# Fitting a nanobody to a DUF4258 domain-containing protein

The site on this DUF4258 domain-containing protein from Actinomycetes mixes nonpolar side chains with acidic groups and exposed backbone. A binder must cover the greasy surface while compensating any polar groups it strips of water. All structures and effects here come from computational prediction, and none is confirmed by experiment.

Target sequence: MRIHLGLVTATPSVERKLRSKHRGLTLADVRAAIQWPAVCASAWDDHPEYGRRLMAIGNDGRGEIVCYLTPIPYWDEDADTWALRTAWRL

Starting nanobody: QVQLVETGGGLVQAGGSLRLSCATSGFISDNYYAGWYRQAPGKERELVASIFSGGSTFYADSVKGRFTISRDNAKNTISLEMNSLKPDDTAVYYCNILNIRNEGENNWGQGTQVTVSS

Here is the predicted structure of the unmutated complex.
């Protein structure tokens, strides 16, 4: 089943972590890779430490970005809005 | 410093099988993302298969039902079993491992050539 990522959001804390600890990655980079109308690969994953999260892999034109997200609200797997938890540029 | 070594590439006839392996030195964490990517001449690199930290897998539509990604943490290896190979599968195949701790350690192998003849 393909998940629709209509709006990807992030808290200021997550944005600071990406910038300072993840090689300057920004929310804009992540949105370019995975937020509609971008096409990305995704699957639900039961992370051993963080629990159930959506993993998404997209490309922002400069390379692949791997993301973990949770829906907003957390229990709604059909949500249009998703909270970015973390991401890495490959 | 983690190094990745791909093995198992080669020349194979259409319909045949290959098993690619990706070995890493010192990789003992079970908290990682791993993926196989491929790049054919004149084409962009594409995702072939992924295995996530919780064990879930993803496959590109072009390889579903033919390829299987797996991991063996006791041997520190990630494998790609490729069956029913087609000439369109010809590419250099790259292994990628991302340690998903806070800062993430990202590693790519140097690639192994897979050539499928008709």
């Amino acid at each position: 089943m393909r998940i629709h990522l209509g709006l990807v959001t992030a808290t200021p804390s997550v944005e600071r972590k990406l910038r300072s600890k993840h090689r300057g990655l920004t929310l804009a980079d992540v949105r370019a890779a995975i937020q509609w109308p971008a096409v990305c690969a995704s699957a639900w994953d039961d992370h051993p430490e963080y629990g159930r999260r959506l993993m998404a892999i997209g490309n922002d034109g400069r390379g692949e970005i791997v993301c973990y997200l949770t829906p907003i609200p957390y229990w709604d797997e059909d949500a249009d809005t998703w909270a970015l938890r973390t991401a890495w540029r490959l | 410093q983690v190094q990745l070594v791909e093995t198992g590439g080669g020349l194979v006839q259409a319909g045949g099988s290959l098993r690619l392996s990706c070995a890493t030195s010192g990789f003992i964490s079970d908290n990682y993302y791993a993926g196989w990517y491929r790049q054919a001449p004149g084409k962009e690199r594409e995702l072939v298969a992924s295995i996530f930290s919780g064990g879930s897998t993803f496959y590109a539509d072009s390889v579903k039902g033919r390829f299987t990604i797996s991991r063996d943490n006791a041997k520190n290896t990630i494998s790609l079993e490729m069956n029913s190979l087609k000439p369109d599968d010809t590419a250099v195949y790259y292994c990628n491992i991302l340690n998903i701790r806070n800062e993430g350690e990202n590693n790519w192998g140097q690639g192994t050539q897979v050539t499928v003849s008709s």

Numbering is sequential along each chain and follows no antibody scheme. Each variant is compared with the parent, the best design so far, and all replacements are in the binder.

## CDR2 and the surface around target Asp45

The first variant combines Ser53Gly in CDR2 with Asn102Ser in CDR3. Ser53 hydrogen-bonds to target Asp45 and Tyr68, while Asn102 has no steady partner. The pair scores below the parent and yields no reliable pose. Losing the Ser53 hydroxyl may matter, but the two effects cannot be separated.

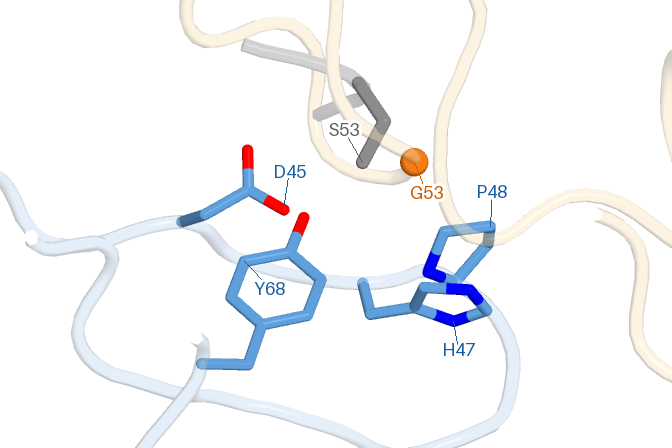
Ser53Gly beside target Asp45 and Tyr68, with the old side chain gray, the new one orange and target residues blue. Throughout, dashed lines are the polar contacts of just the one model drawn; the text counts only contacts that most of the models share.

Ser53Ile exchanges the same hydrogen-bonding serine for a branched hydrocarbon. Predicted affinity increases, and this variant becomes the parent. Ile53 packs against target Tyr68 and bonds to Asp45 through the backbone. Binder Ser56 and Asn106 gain hydrogen bonds, although Ile100 leaves Tyr68. Nonpolar bulk probably suits the neighboring aromatic ring.

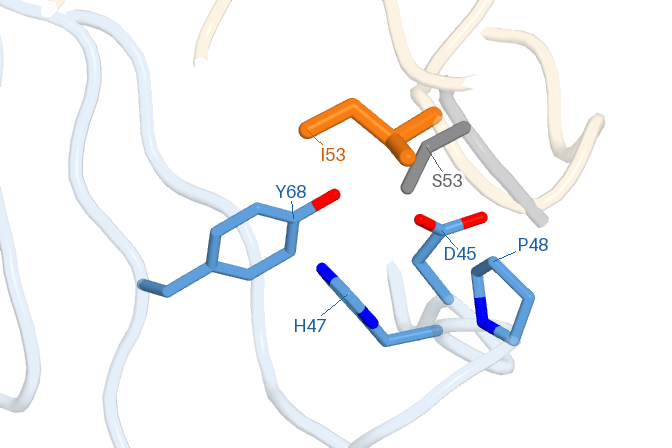
Ser53Ile with target Asp45, His47, Pro48 and Tyr68.

Ser56Lys alters a CDR2 residue that hydrogen-bonds to target Asp45 and the backbone of Trp44. The variant is predicted to bind far more weakly. It cannot be placed with confidence; despite its complementary charge, lysine is probably too long to reproduce these close bonds.

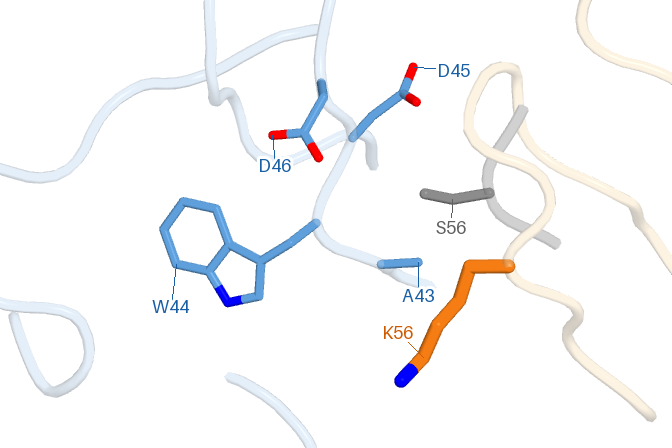
Ser56Lys near target Trp44, Asp45 and Asp46.

Ser56Thr adds a methyl group to that serine. The ranking is essentially unchanged, and the parent stays. Thr56 makes the same bonds, suggesting that the hydroxyl is what counts, while binder Leu47 loses contact with target Ile57.

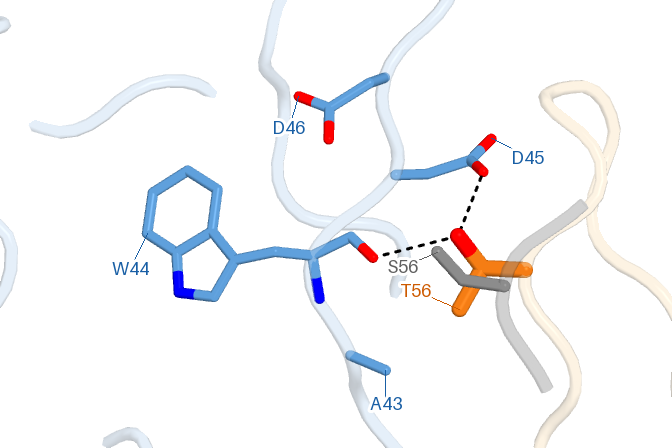
Ser56Thr near target Trp44, Asp45 and Asp46.

Gly55Tyr puts a ring on a CDR2 residue that forms a backbone hydrogen bond with target Asp45. Predicted affinity decreases sharply. No dependable pose emerges, but the turn may need glycine's small size or flexibility.

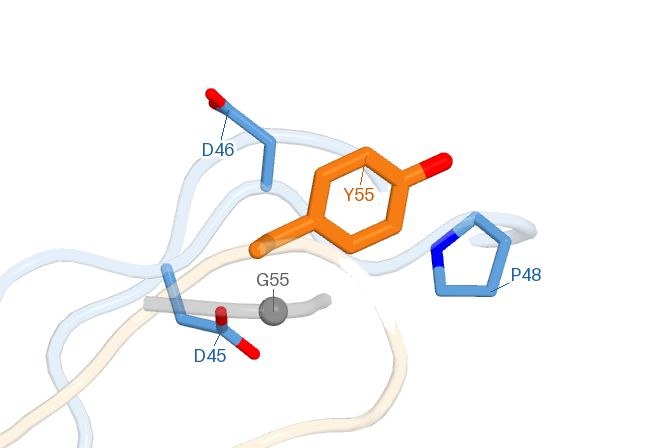
Gly55Tyr overlaid on the parent's pose, with target Asp45, Asp46 and Pro48.

Ser56Thr returns alongside Asn106Thr in CDR3. Ser56 bonds to target Trp44 and Asp45, while Asn106 bonds to the backbone of target Arg89 and touches Leu90. The pair is predicted to boost binding, and both are carried forward. Thr56 preserves its bonds, and Thr106 keeps only the Leu90 contact. Because Ser56Thr alone is neutral, Asn106Thr appears responsible, by itself or in combination. The contacts do not explain the gain, and binder Gly55 even loses its bond to Asp45.

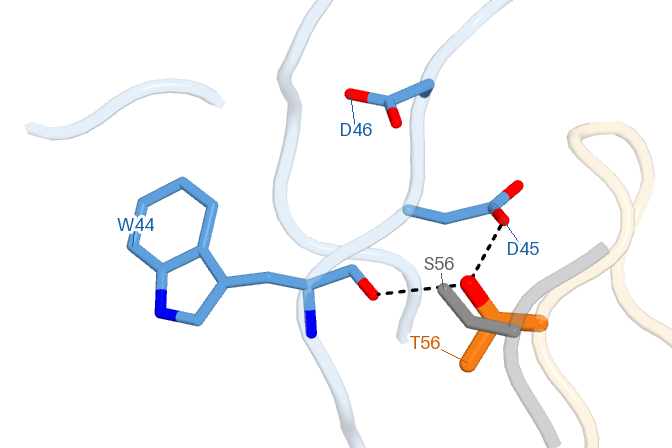
Ser56Thr in the double variant, with target Trp44, Asp45 and Asp46.

Ile53Ser and Gly54Tyr change two neighbors that make backbone bonds to target Asp45; Ile53 also lies against Pro48, Tyr68 and Trp88. This variant ranks worse. Ser53 has no steady contact, Tyr54 meets target His47 and Pro48, and binder Phe52 leaves Ala43 and Asp45. The new packing apparently cannot repay these losses.

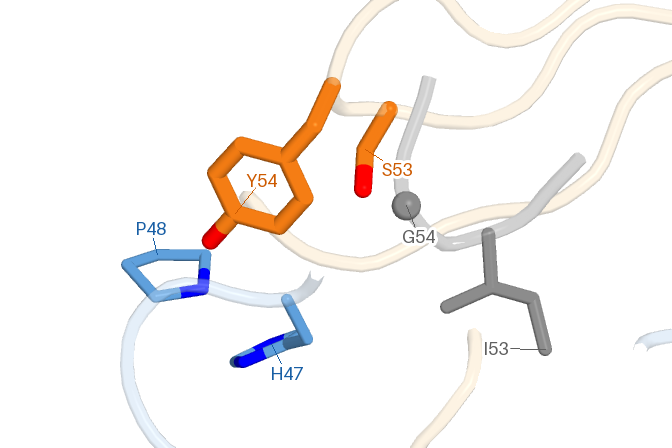
Ile53Ser and Gly54Tyr near target His47 and Pro48, with the parent overlaid on the new pose.

Gly54Ala adds just a methyl group beside the backbone bond to target Asp45. It is predicted to diminish binding. Ala54 only grazes Asp45, and binder Thr56 also loses its backbone bond there, so even a small side chain seems to disturb the turn.

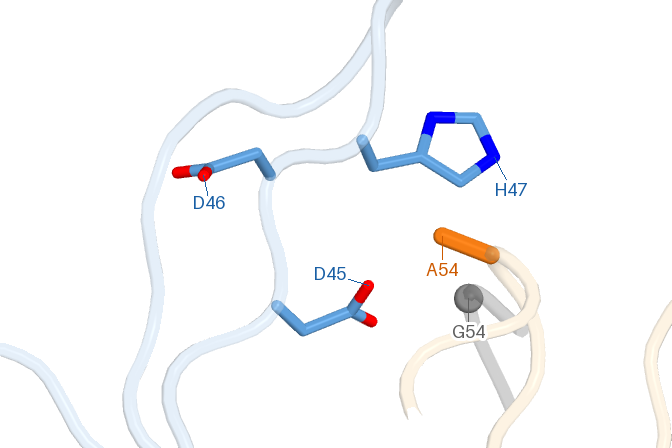
Gly54Ala with target Asp45, Asp46 and His47.

## The nonpolar surface around target Leu90

Asn96Tyr and Gly104Met enlarge two CDR3 residues. Asn96 rests on target Leu90, while Gly104 brushes Arg23 and Trp88. The variant scores far below the parent and has no trustworthy pose. Crowding at either position is plausible.

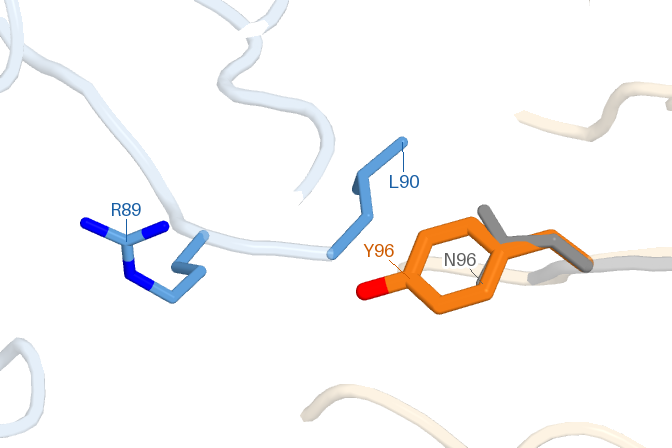
Asn96Tyr overlaid on the parent's pose, with target Arg89 and Leu90.

Tyr33Trp in CDR1 comes with Gly104Tyr. Tyr33 covers target Met55, Ile57 and Leu90, whereas Gly104 is hardly engaged. Predicted affinity decreases greatly, and the binding geometry is uncertain. One or both larger side chains may fail to fit.

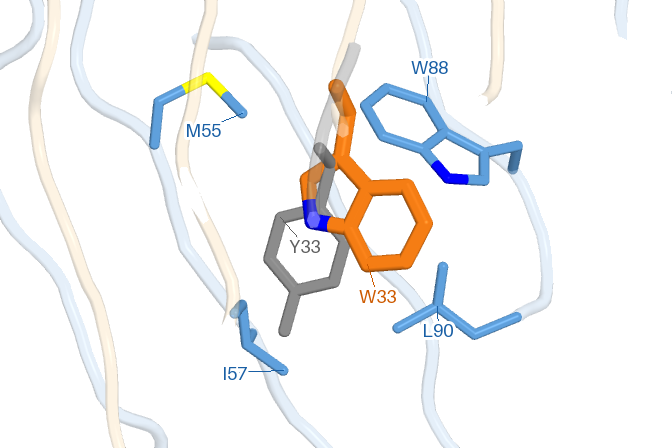
Tyr33Trp among target Met55, Ile57, Trp88 and Leu90.

## Across the strands, from target Asp45 to Leu90

Thr56Arg replaces the hydroxyl-bearing partner of target Trp44 and Asp45 with a long cation. The variant ranks far worse, with no reliable pose. As with lysine, opposite charge seems a poor substitute for short, well-placed hydrogen bonds.

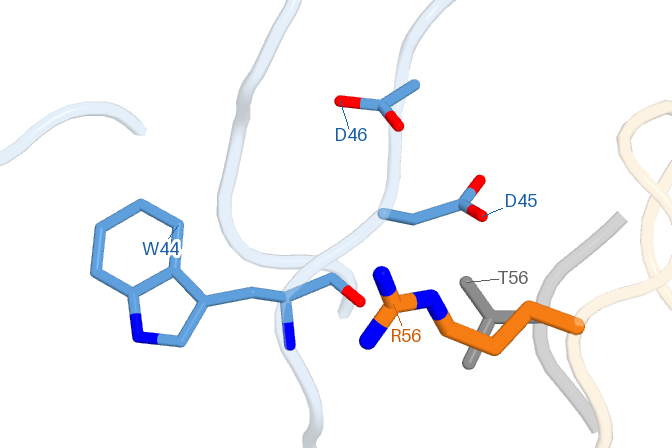
Thr56Arg overlaid on the parent's pose, with target Trp44, Asp45 and Asp46.

Gly54Glu introduces a carboxylate where glycine bonds to target Asp45. It is predicted to diminish binding severely. The complex cannot be modelled confidently, but repulsion from target Asp45 and Asp46 may compound the cost seen with alanine.

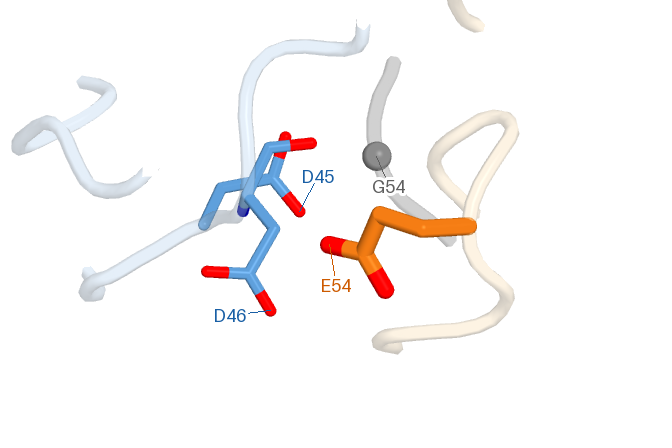
Gly54Glu overlaid on the parent's pose, with target Asp45 and Asp46.

Asn96Trp, made alone, replaces the small amide lying against target Leu90. The result scores far below the parent. Trp96 still touches Leu90, and new contacts include a bond from binder Tyr37 to target Glu64. However, binder Tyr33 loses Met55 and Ile57, and Phe52 loses Ala43. The indole probably displaces the surrounding interface.

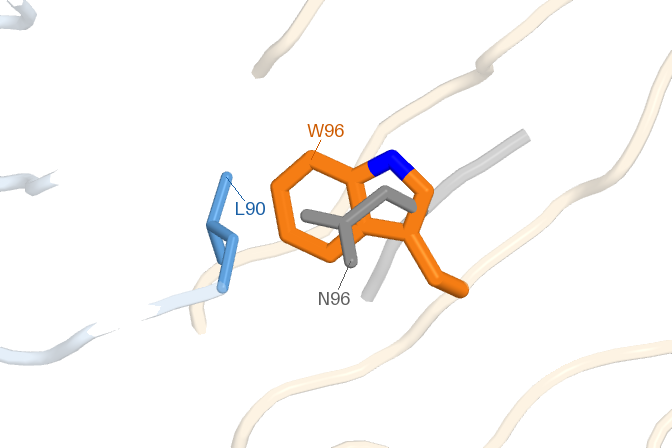
Asn96Trp beside target Leu90.

Phe52Tyr and Thr56Val add one hydroxyl to CDR2 and remove another. Phe52 sits on target Ala43, Asp45, Met55 and Ile57, and Thr56 bonds to Trp44 and Asp45. The pair is predicted to bind much more weakly and gives no credible pose. Burying a new polar group, losing threonine's hydroxyl, or both could be responsible.

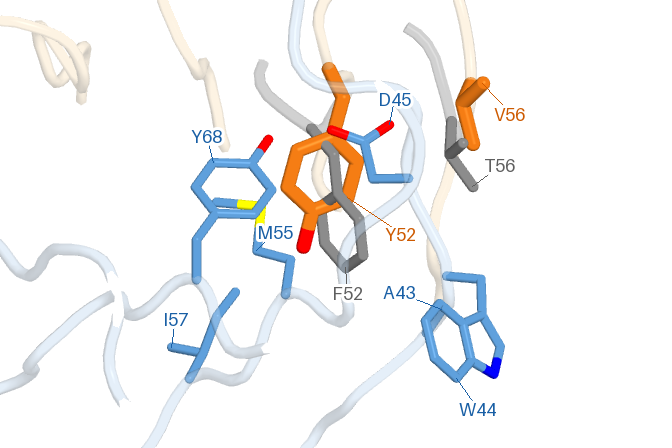
Phe52Tyr and Thr56Val overlaid on the parent's pose, with target Trp44, Asp45, Met55 and Ile57.

Tyr33Ile and Phe58Leu exchange rings for aliphatic side chains. Tyr33 touches target Met55, Ile57 and Leu90, while Phe58, in CDR2, touches Ala41. The variant is predicted to bind more tightly and becomes the parent. Ile33 keeps only Met55, but Leu58 reaches Ala41, Ser42 and Ile57. Binder Leu47, Ile53 and Leu98 gain contacts with target Ile57, His47 and Val66, respectively, although Ile53 loses its backbone bond. Smaller side chains may let the surfaces settle together, but neither replacement can be credited alone.

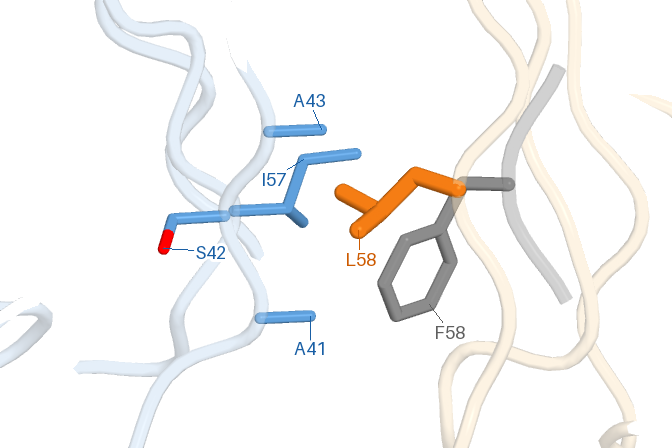
Phe58Leu with target Ala41, Ser42, Ala43 and Ile57.

## CDR3 near target Trp88, and the central ring

Gly104Phe adds a ring to the glycine that skims target Arg23 and Trp88. Predicted affinity decreases. Phe104 finds no steady partner, and binder Ile53 loses target His47, although binder Arg101 gains a salt bridge to target Glu49. The ring may reshape the loop without adding packing of its own.

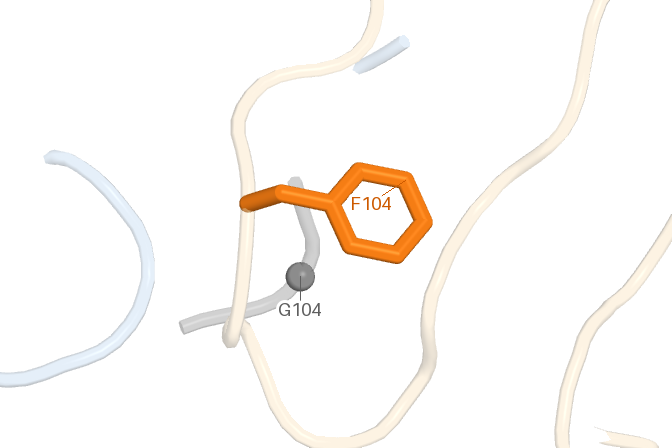
Gly104Phe with the parent overlaid on the new pose and no target residue near enough to draw.

Phe52Gln and Ile100Gly remove nonpolar surface from CDR2 and CDR3. Phe52 now contacts target Ala43, Asp45 and Met55, and Ile100 contacts Trp88. The variant ranks far worse and cannot be positioned reliably. Lost packing at either site is a likely cause.

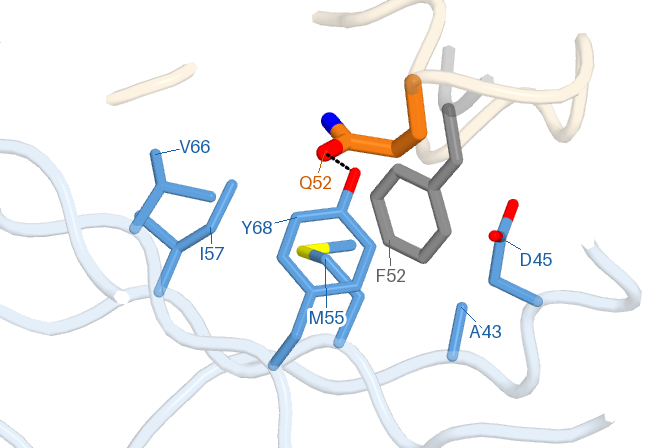
Phe52Gln among target Ala43, Asp45, Met55 and Ile57.

## The whole interface

The best design carries Tyr33Ile, Ser53Ile, Ser56Thr, Phe58Leu and Asn106Thr. It ranks far better than the start, and its interface is predicted with moderate confidence.

Final nanobody: QVQLVETGGGLVQAGGSLRLSCATSGFISDNYIAGWYRQAPGKERELVASIFIGGTTLYADSVKGRFTISRDNAKNTISLEMNSLKPDDTAVYYCNILNIRNEGETNWGQGTQVTVSS

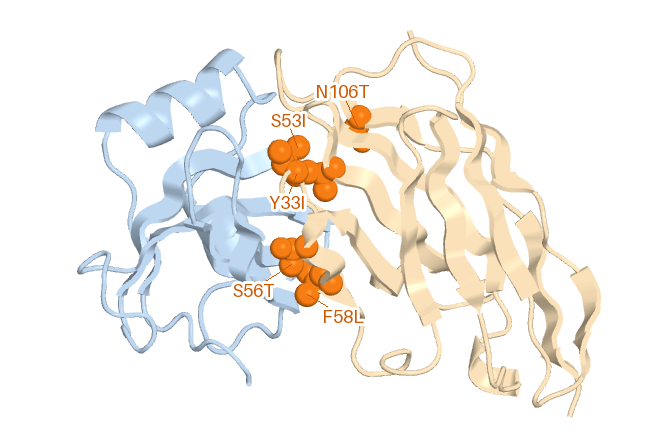
The final complex, with the target pale blue, the binder pale orange and side chains that differ from the start as orange spheres.

The predictions favor a compact CDR2 turn against target Trp44 and Asp45, with glycines at binder positions 54 and 55 and serine or threonine at 56. Around it they favor nonpolar packing by Phe52, Ile53 and the pair Ile33 and Leu58. In CDR3, modestly sized Asn96 and Thr106 meet target Leu90, while Leu98 and Ile100 cover Trp88. Framework Arg45 and Asp61 form modelled salt bridges to target Glu64 and Arg2, though no variant tests them.

The predictions disfavor long cations at 56, side chains on the turn's glycines, and large rings at 96 or 104. More polar residues at 52 also look unfavorable, although that evidence comes only from paired replacements.